Mutating an antibody Fv against an Actinomycetes RidA family protein

Target, a RidA family protein from Actinomycetes: MAGTTSTVDGVVTHVGDAYGQTLTAFGIALDALERCGSGPSDVVQARMYVTDMALQEEVGRAHRGLFGEVRPVATMVAVAGLAHPDHLVEVELTAYRDPA

Starting Fv, each chain numbered sequentially: VH: DVQLQESGPSLVKPSQTLSLTCSVTGDSISIGAWSWIRKFPGNRLEYMGFVYYDGDTYYNPSLKSRISITRDTSKNQYYLDLNSVTTEDTATYYCANQPGSYWGQGTLVTVSA VL: DIVLTQSPATLSVTPGNSVSLSCRASQSVGLLLHWYQQKSHESPRLLIKYAELLQSGIPSRFSGSGSGTDFTLSINSVETEDFGMYFCQQFSSKPYTFGGGTKLEIK

Predicted starting complex, target first:
Amino acid sequence: MAGTTSTVDGVVTHVGDAYGQTLTAFGIALDALERCGSGPSDVVQARMYVTDMALQEEVGRAHRGLFGEVRPVATMVAVAGLAHPDHLVEVELTAYRDPA
Amino acid sequence: DVQLQESGPSLVKPSQTLSLTCSVTGDSISIGAWSWIRKFPGNRLEYMGFVYYDGDTYYNPSLKSRISITRDTSKNQYYLDLNSVTTEDTATYYCANQPGSYWGQGTLVTVSA
Amino acid sequence: DIVLTQSPATLSVTPGNSVSLSCRASQSVGLLLHWYQQKSHESPRLLIKYAELLQSGIPSRFSGSGSGTDFTLSINSVETEDFGMYFCQQFSSKPYTFGGGTKLEIK
């Protein structure tokens, strides 16, 4: 049995706040996973798309707060831009719950 | 508009099995995870366990072999059985979805001789 | 089991004033902590997920902060409908556990 993540556009009210945008984006993605019966402990992969690698520390702080115990495979990639100029980060999650 | 409703007896004798039903409308129990939580006199809350969309369960070790959570997807209901109850199992019992956005109104179950 | 210790047990406040409620975990839970409100004769209501994320329909006077072991629920300008019990709940480690609660009451 496996859960499937959906791509979540980091639509955020936290302009200029990479930590707040990251937490909000992951919260939206986790809400979708929870509706499918998965939780943070079922996350096996996290991808973070940032507009500037200088944002690494704040984005990483949110990631560690949510996934520090489960430690999914994590990738952070700098991109030329995101759909909205105020978006600093976009995230994707993949979850899998091992059958009992 | 998701609604959960607990039903079952309000009085159970010691050593018997407490059996409750949660009826869910507005969402399918074949999606997500569905929990039982109880609140003791004195406002202490205990997460008893839950059943996943595929029927797998998790039980709080404090309840160990006494607890069983099952479901009937054709009725969109899930169930709590708690065996060998004592007066210490007197509590208000809630059903809830994960992560806890929707709760039933709760049902008080008294365990008394 | 992770023990969540809430303080104070009871907090008396005059409406219009602001308050902060504390939840301390016996070991780190990261950000995996929820806050619930429960008024008399009602079911718990989810206020905040992941320590900081305010839930839809919850007034903006509620906010959460903290990570690891120390968490705070803040209510700016308390209103009369805010009186009741407040519980924190962790979902970092099974079994999931609740704090003992803080009763917010009118002074």

All structures and binding effects here were computed rather than measured, and may be mistaken.

Round 1. Heavy-chain I31T, Y52N and P99F were combined with light-chain F91N. On the target, I31 had grazed R35 and C36, Y52 had met R97, P99 had met E34, and F91 had rested on P40. Predicted affinity was about unchanged, so the starting design stayed. Heavy-chain F99 spread over target E34, S38 and G39, but light-chain N91 only brushed target P40; gains and losses may have cancelled.

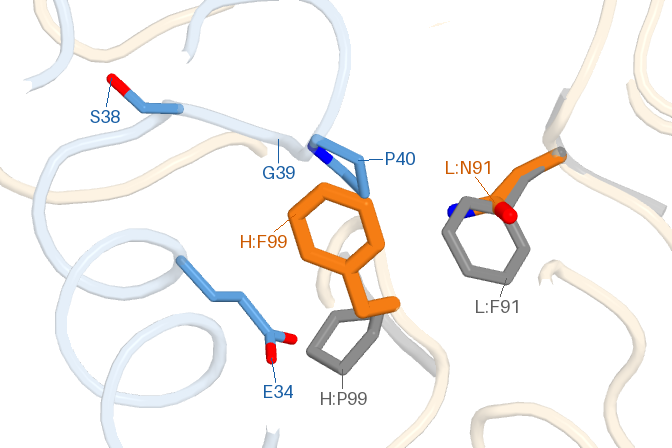
Heavy-chain P99F and light-chain F91N, with old side chains gray, new ones orange, and target E34, S38, G39 and P40 blue. Only one of the repeated predictions is pictured each time, with dashes for its possible hydrogen bonds; the text counts only contacts that most of the models share.

Round 2. Heavy-chain Y52H and light-chain F91L replaced rings lying against target R97 and P40, respectively. The result was a better predicted binder, and both mutations were kept. H52 still met target R97 and hydrogen-bonded to the G37 backbone, while L91 made no lasting contact. The compact, polar imidazole may have suited this loop, although neither mutation was tested alone.

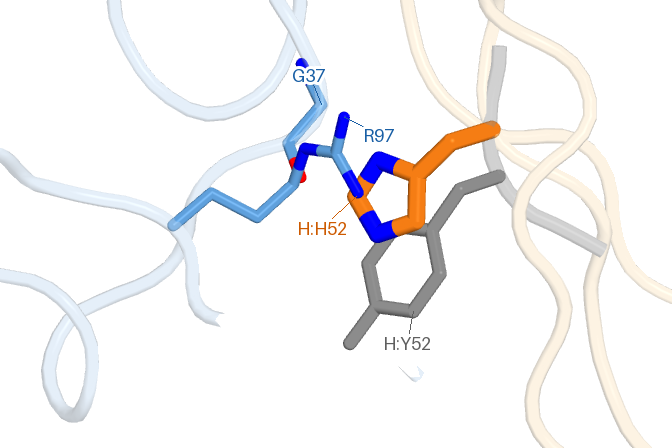
Heavy-chain Y52H beside target G37 and R97.

Round 3. Heavy-chain Y53I and P99K changed residues resting on target C36 and E34. The predicted effect was negative, and both were dropped. I53 shifted to target G37, and K99 only skimmed target D31 and E34. The lysine apparently gave up packing without earning a salt bridge.

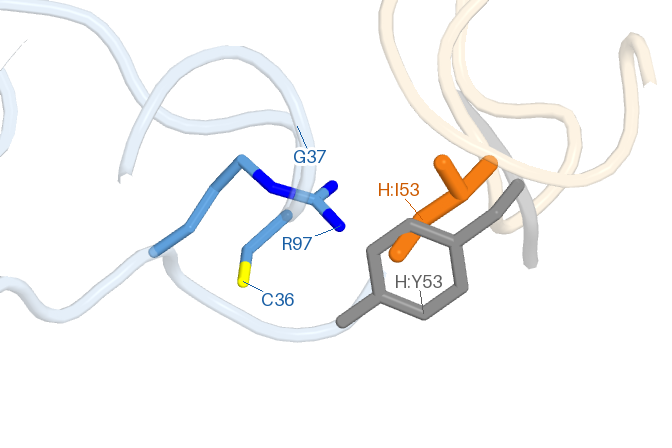
Heavy-chain Y53I near target C36, G37 and R97.

Round 4. The light chain received G30H, L32M, K49Y and E52V. G30 had grazed target G65, L32 had covered target P40 and L66, K49 had salt-bridged target D31 and E34, and E52 had contacted target Y19 and L23. Predicted affinity was far lower than for the best design so far. No reliable pose emerged, leaving the cause unclear.

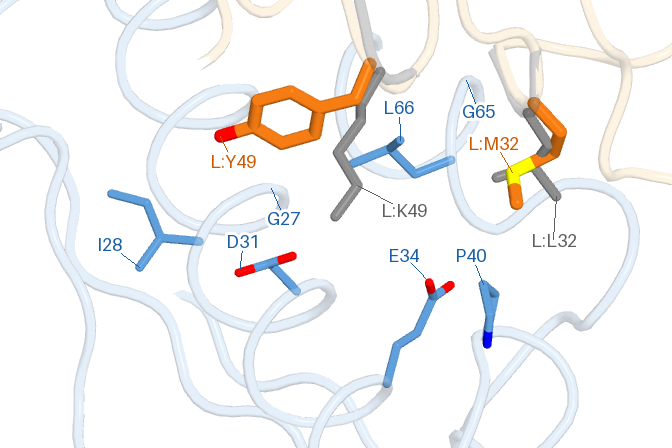
Light-chain L32M and K49Y with target D31, E34, P40 and L66.

Round 5. Heavy-chain T57A altered a residue with no stable target contact, and P99F replaced the proline against target E34. The pair was predicted to be advantageous and was carried forward. F99 lay across target E34 and G39, although heavy-chain H52 lost its hydrogen bond. A flat ring plausibly fitted well where glycine left the target backbone accessible.

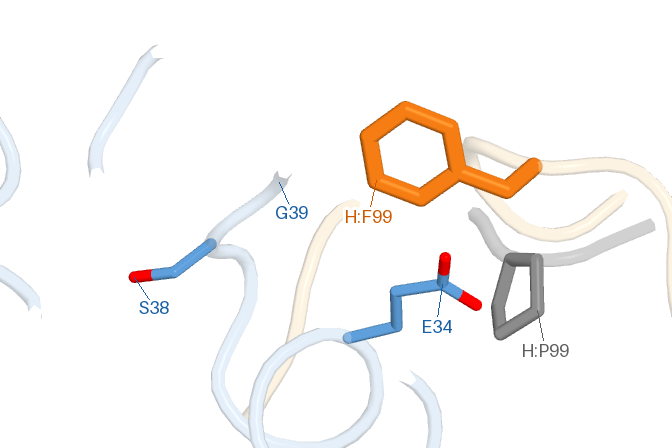
Heavy-chain P99F with target E34, S38 and G39.

Round 6. Heavy-chain I31V, Q98R and G100L accompanied light-chain E52Q. I31 and Q98 had brushed target R35 and G37, G100 had lacked a steady partner, and E52 had hydrogen-bonded to target Y19 while touching L23. Predicted affinity was higher, making this the best design so far. R98 salt-bridged target D42 and hydrogen-bonded to the G37 backbone, while contacts at the other mutated positions were unchanged. That charge pairing was a likely contributor, though not isolated; heavy-chain F50 and Y58 also settled onto target A100.

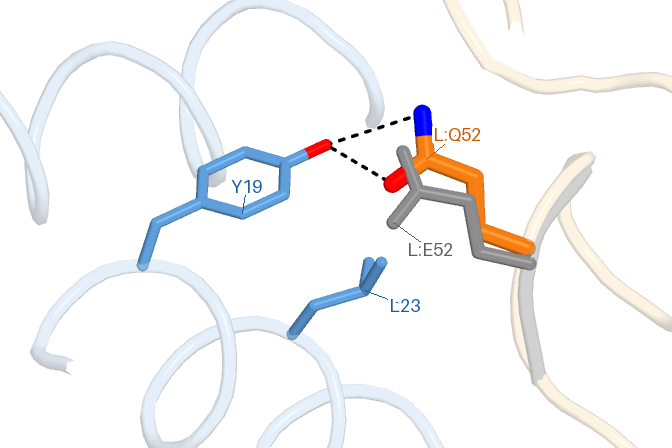
Light-chain E52Q beside target Y19 and L23.

Round 7. Heavy-chain A33L enlarged a residue grazing target G37, while F99H replaced the ring over target E34, S38 and G39. This design was expected to be a much weaker binder. L33 pressed on target G37, and H99 retained only target E34. Crowding by the leucine or reduced coverage by the histidine could have been responsible.

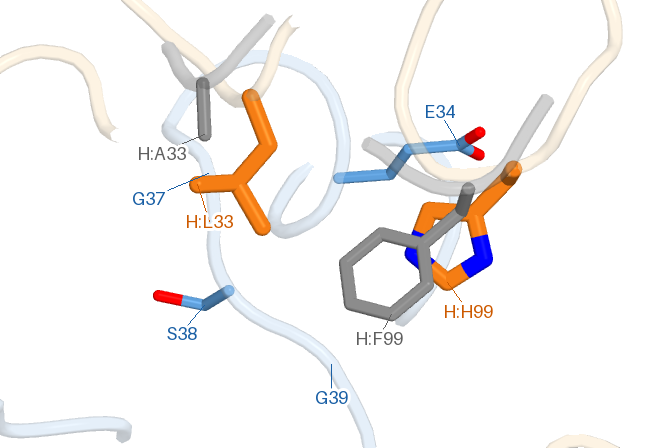
Heavy-chain F99H and A33L with target E34, G37, S38 and G39.

Round 8. Heavy-chain Y58R and F99Y changed the rings on target A100 and on target E34, S38 and G39. They were predicted to be tolerated, without clear gain, and were not kept. R58 still touched target A100 and hydrogen-bonded to the D98 backbone; Y99 covered target E34, G39 and P40. Tyrosine seemed able to do phenylalanine's job.

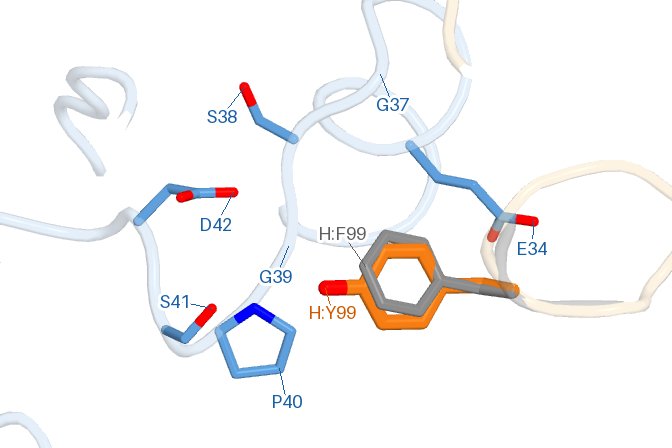
Heavy-chain F99Y near target E34, S38, G39 and P40.

Round 9. Light-chain L31Y and L53R replaced leucines lying on target G65 and L66, and on target L23. The variant was a poorer predicted binder. Y31 hydrogen-bonded to target Y19, but light-chain Q52 lost its own bond there. R53 left target L23 for a salt bridge with D31, which perhaps did not repay the lost hydrophobic contact.

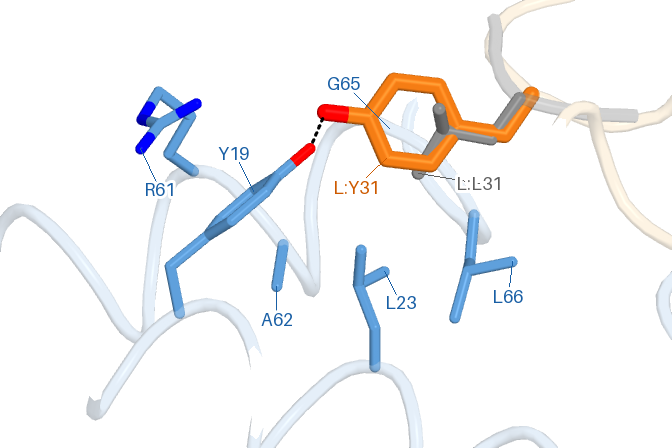
Light-chain L31Y among target Y19, L23, G65 and L66.

Round 10. Light-chain K49Y replaced the lysine bridging target D31 and E34, and Q52N shortened the side chain reaching target Y19 and L23. Predicted affinity was lower. Y49 hydrogen-bonded to target D31 and met G27, while N52 scarcely reached its partners. Lost charge and lost reach were both plausible causes.

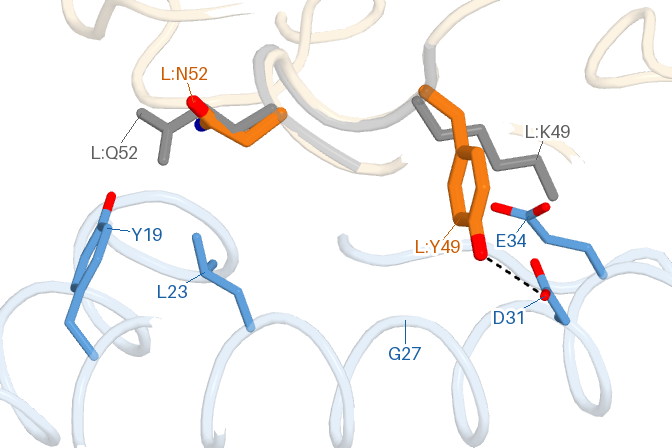
Light-chain K49Y and Q52N with target Y19, L23, D31 and E34.

Round 11. Heavy-chain G32Q was paired with light-chain L31R. The glycine had skimmed target R35 through G37, and the leucine had covered target G65 and L66. The predicted effect was strongly negative. Q32 leaned on target R35, R31 held target G65 but lost L66, and light-chain Q52 let go of target Y19. A charge probably suited this hydrophobic patch poorly.

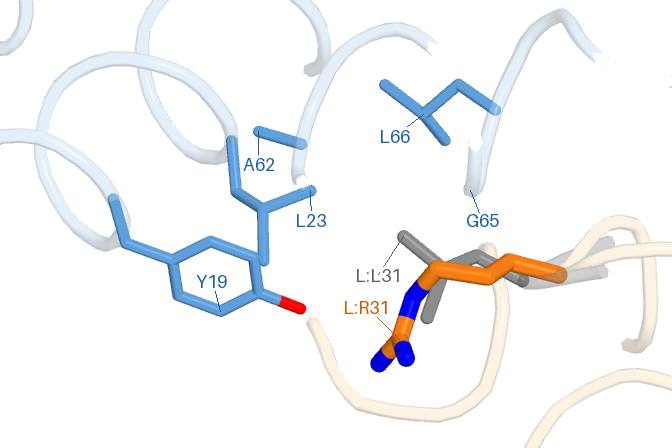
Light-chain L31R near target Y19, G65 and L66.

Round 12. Heavy-chain G32R and D54N joined light-chain L31F and Y50S. G32 had bordered target R35 through G37, D54 had salt-bridged target R97, L31 had met target G65 and L66, and Y50 had covered target L30, P40 and L66. Together they were predicted to be severely damaging. The complex could not be modelled confidently, so no contacts explained the drop.

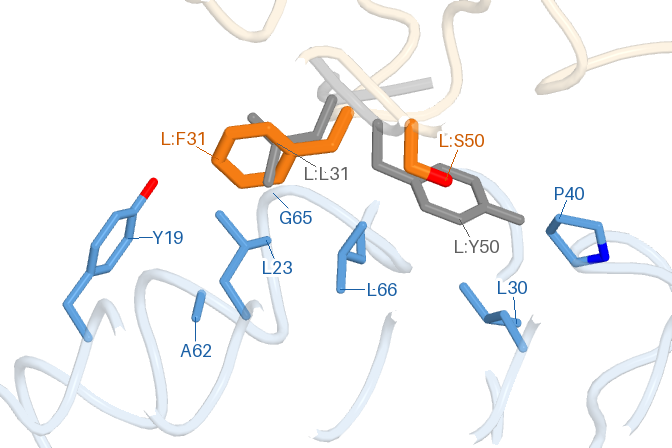
Light-chain L31F and Y50S with target L30, P40, G65 and L66.

Round 13. Heavy-chain H52D and light-chain L31Q changed the histidine against target R97 and the leucine against target G65 and L66. A far poorer predicted binder resulted. D52 salt-bridged target R97, but heavy-chain D54 lost that pairing, suggesting competition between the acids. Q31 retained the leucine's contacts, though its polar amide may have been costly to bury.

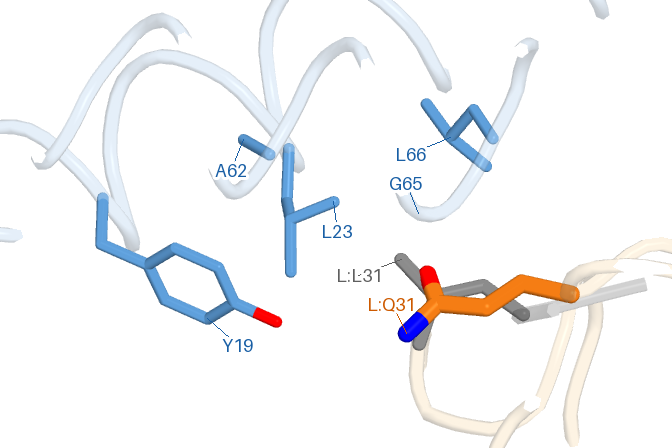
Light-chain L31Q beside target A62, G65 and L66.

Round 14. Heavy-chain A57I and S101Y came with light-chain L32F and S92G. A57 and S92 had grazed target A100 and E69, S101 had hydrogen-bonded to target E34, and L32 had rested on target P40 and L66. Predicted affinity was much lower. F32 kept the leucine's partners, while I57 and G92 had no steady ones. Y101 bonded to target D31 and pressed on E34, possibly displacing light-chain K49, which lost its salt bridge to that glutamate.

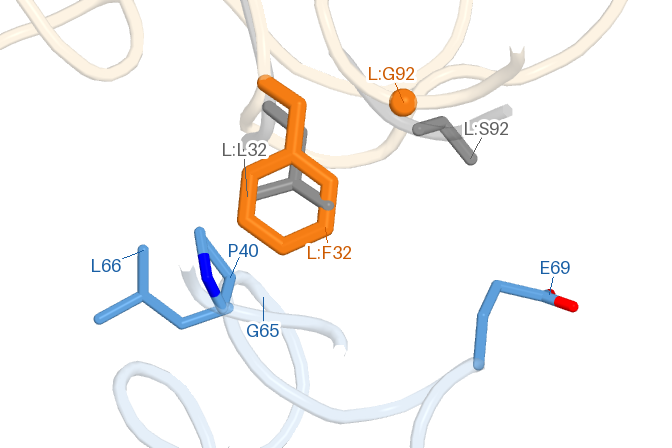
Light-chain L32F and S92G with target P40, L66 and E69.

Round 15. Light-chain L31Y and L53K replaced the leucines on target G65 and L66, and on target L23. The expectation was a far weaker binder. Y31 again took over the hydrogen bond to target Y19, and K53 abandoned target L23 to pair with D31. As in round 9, added polar contacts seemed a poor trade for the leucines.

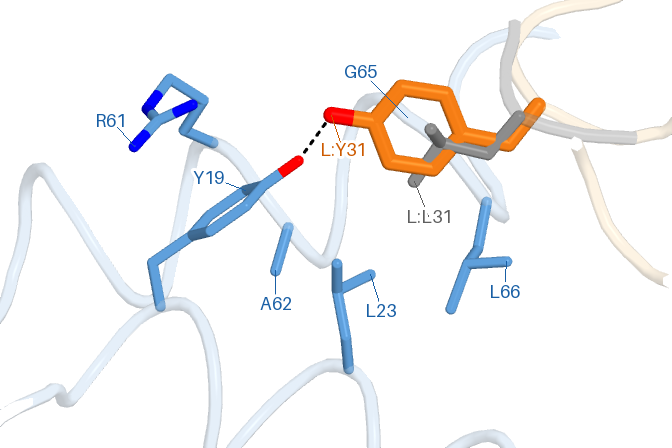
Light-chain L31Y with target Y19, L23, G65 and L66.

Round 16. Heavy-chain D54E lengthened the acid paired with target R97, and light-chain Y50V shrank the residue spanning target L30, P40 and L66. The mutations were predicted to be damaging. E54 made no lasting contact, although heavy-chain D56 took up the salt bridge. V50 reached only target L66, presumably being too small to span the patch.

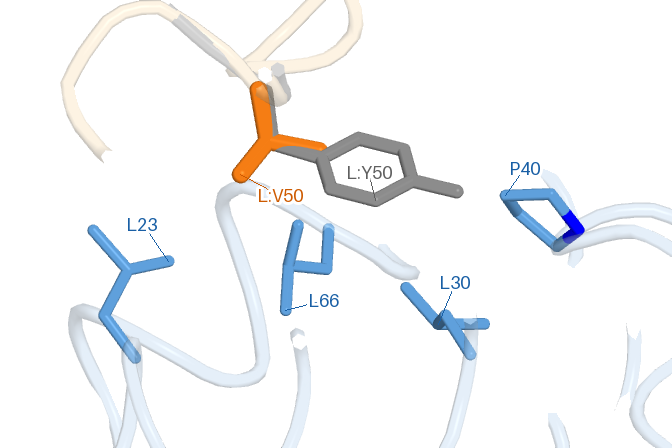
Light-chain Y50V near target L30, P40 and L66.

Round 17. Heavy-chain A33H and D54W replaced the alanine brushing target G37 and the aspartate paired with target R97. Their predicted effect was sharply negative. H33 pressed against target G37, W54 lay on target D98, and heavy-chain H52 and D56 lost hold of target R97 and A100. Besides the loss of the salt bridge, added bulk may have dislodged the target's tail.

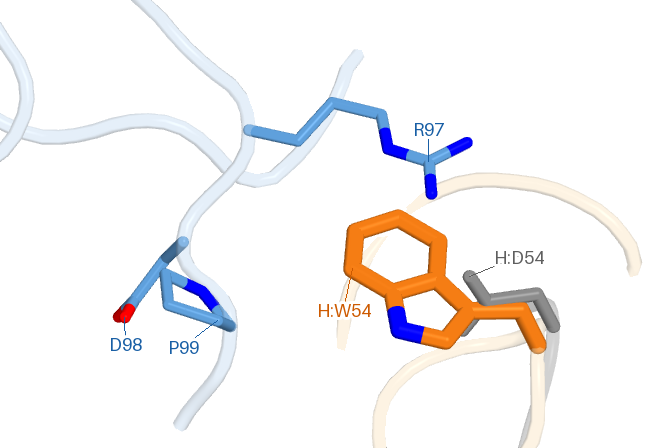
Heavy-chain D54W beside target R97, D98 and P99.

Round 18. Heavy-chain H52V and D56W were combined with light-chain V29L and K49N. H52 had met target R97, D56 had bonded to the target A100 backbone, V29 had grazed target G65, and K49 had bridged target D31 and E34. This was a much poorer predicted binder than the best design so far. All the new residues made only glancing contact, so the lost polar bonds and packing probably added up.

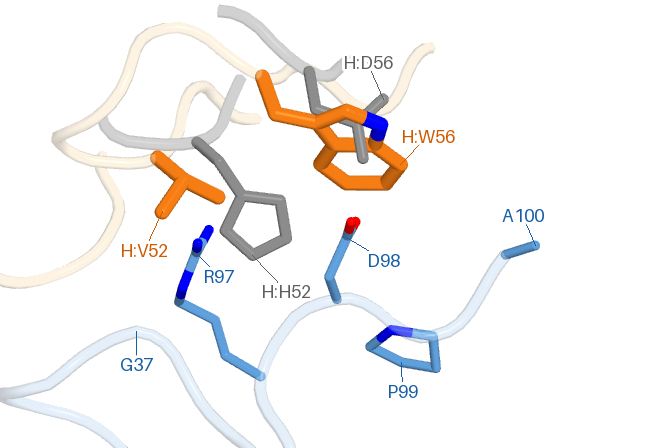
Heavy-chain D56W and H52V with target R97, D98, P99 and A100.

The best design overall came from round 6 and was a far better predicted binder than the start, with a confidently modelled interface. It carried heavy-chain I31V, Y52H, T57A, Q98R, P99F and G100L, plus light-chain E52Q and F91L.

Final Fv: VH: DVQLQESGPSLVKPSQTLSLTCSVTGDSISVGAWSWIRKFPGNRLEYMGFVHYDGDAYYNPSLKSRISITRDTSKNQYYLDLNSVTTEDTATYYCANRFLSYWGQGTLVTVSA VL: DIVLTQSPATLSVTPGNSVSLSCRASQSVGLLLHWYQQKSHESPRLLIKYAQLLQSGIPSRFSGSGSGTDFTLSINSVETEDFGMYFCQQLSSKPYTFGGGTKLEIK

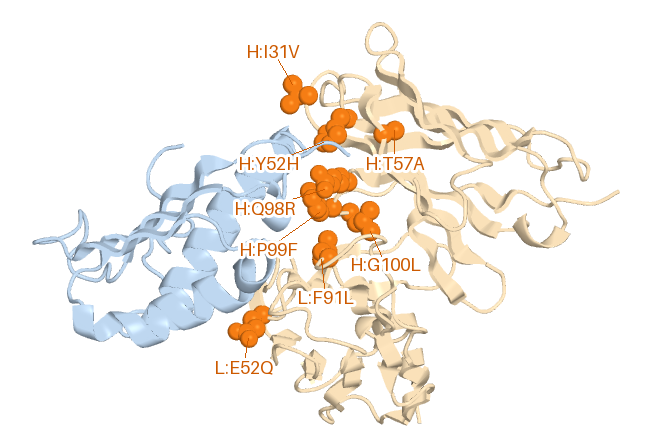
The final complex, with the target pale blue, the binder pale orange and side chains differing from the start as orange spheres.

Because mutations always came in groups, preferences at single positions remained inferences. On the heavy chain, the predictions favored R98 to pair with target D42, phenylalanine or tyrosine at 99 over target E34 and G39, and H52 and D54 against target R97. Heavy-chain F50, D56 and Y58 held target A100, while the small polar heavy-chain N97 and S101 bonded to target E34.

On the light chain, they favored a positive K49 at target D31 and E34, and a polar side chain at 52 long enough to reach target Y19. Leucines at 31, 32 and 53, with aromatic Y50, covered the hydrophobic surface of target L23, L30, P40 and L66. The predictions argued against bulk at heavy-chain 32, 33 and 101, replacing heavy-chain D54 or light-chain K49, and trading light-chain hydrophobic packing for new charges or hydrogen bonds.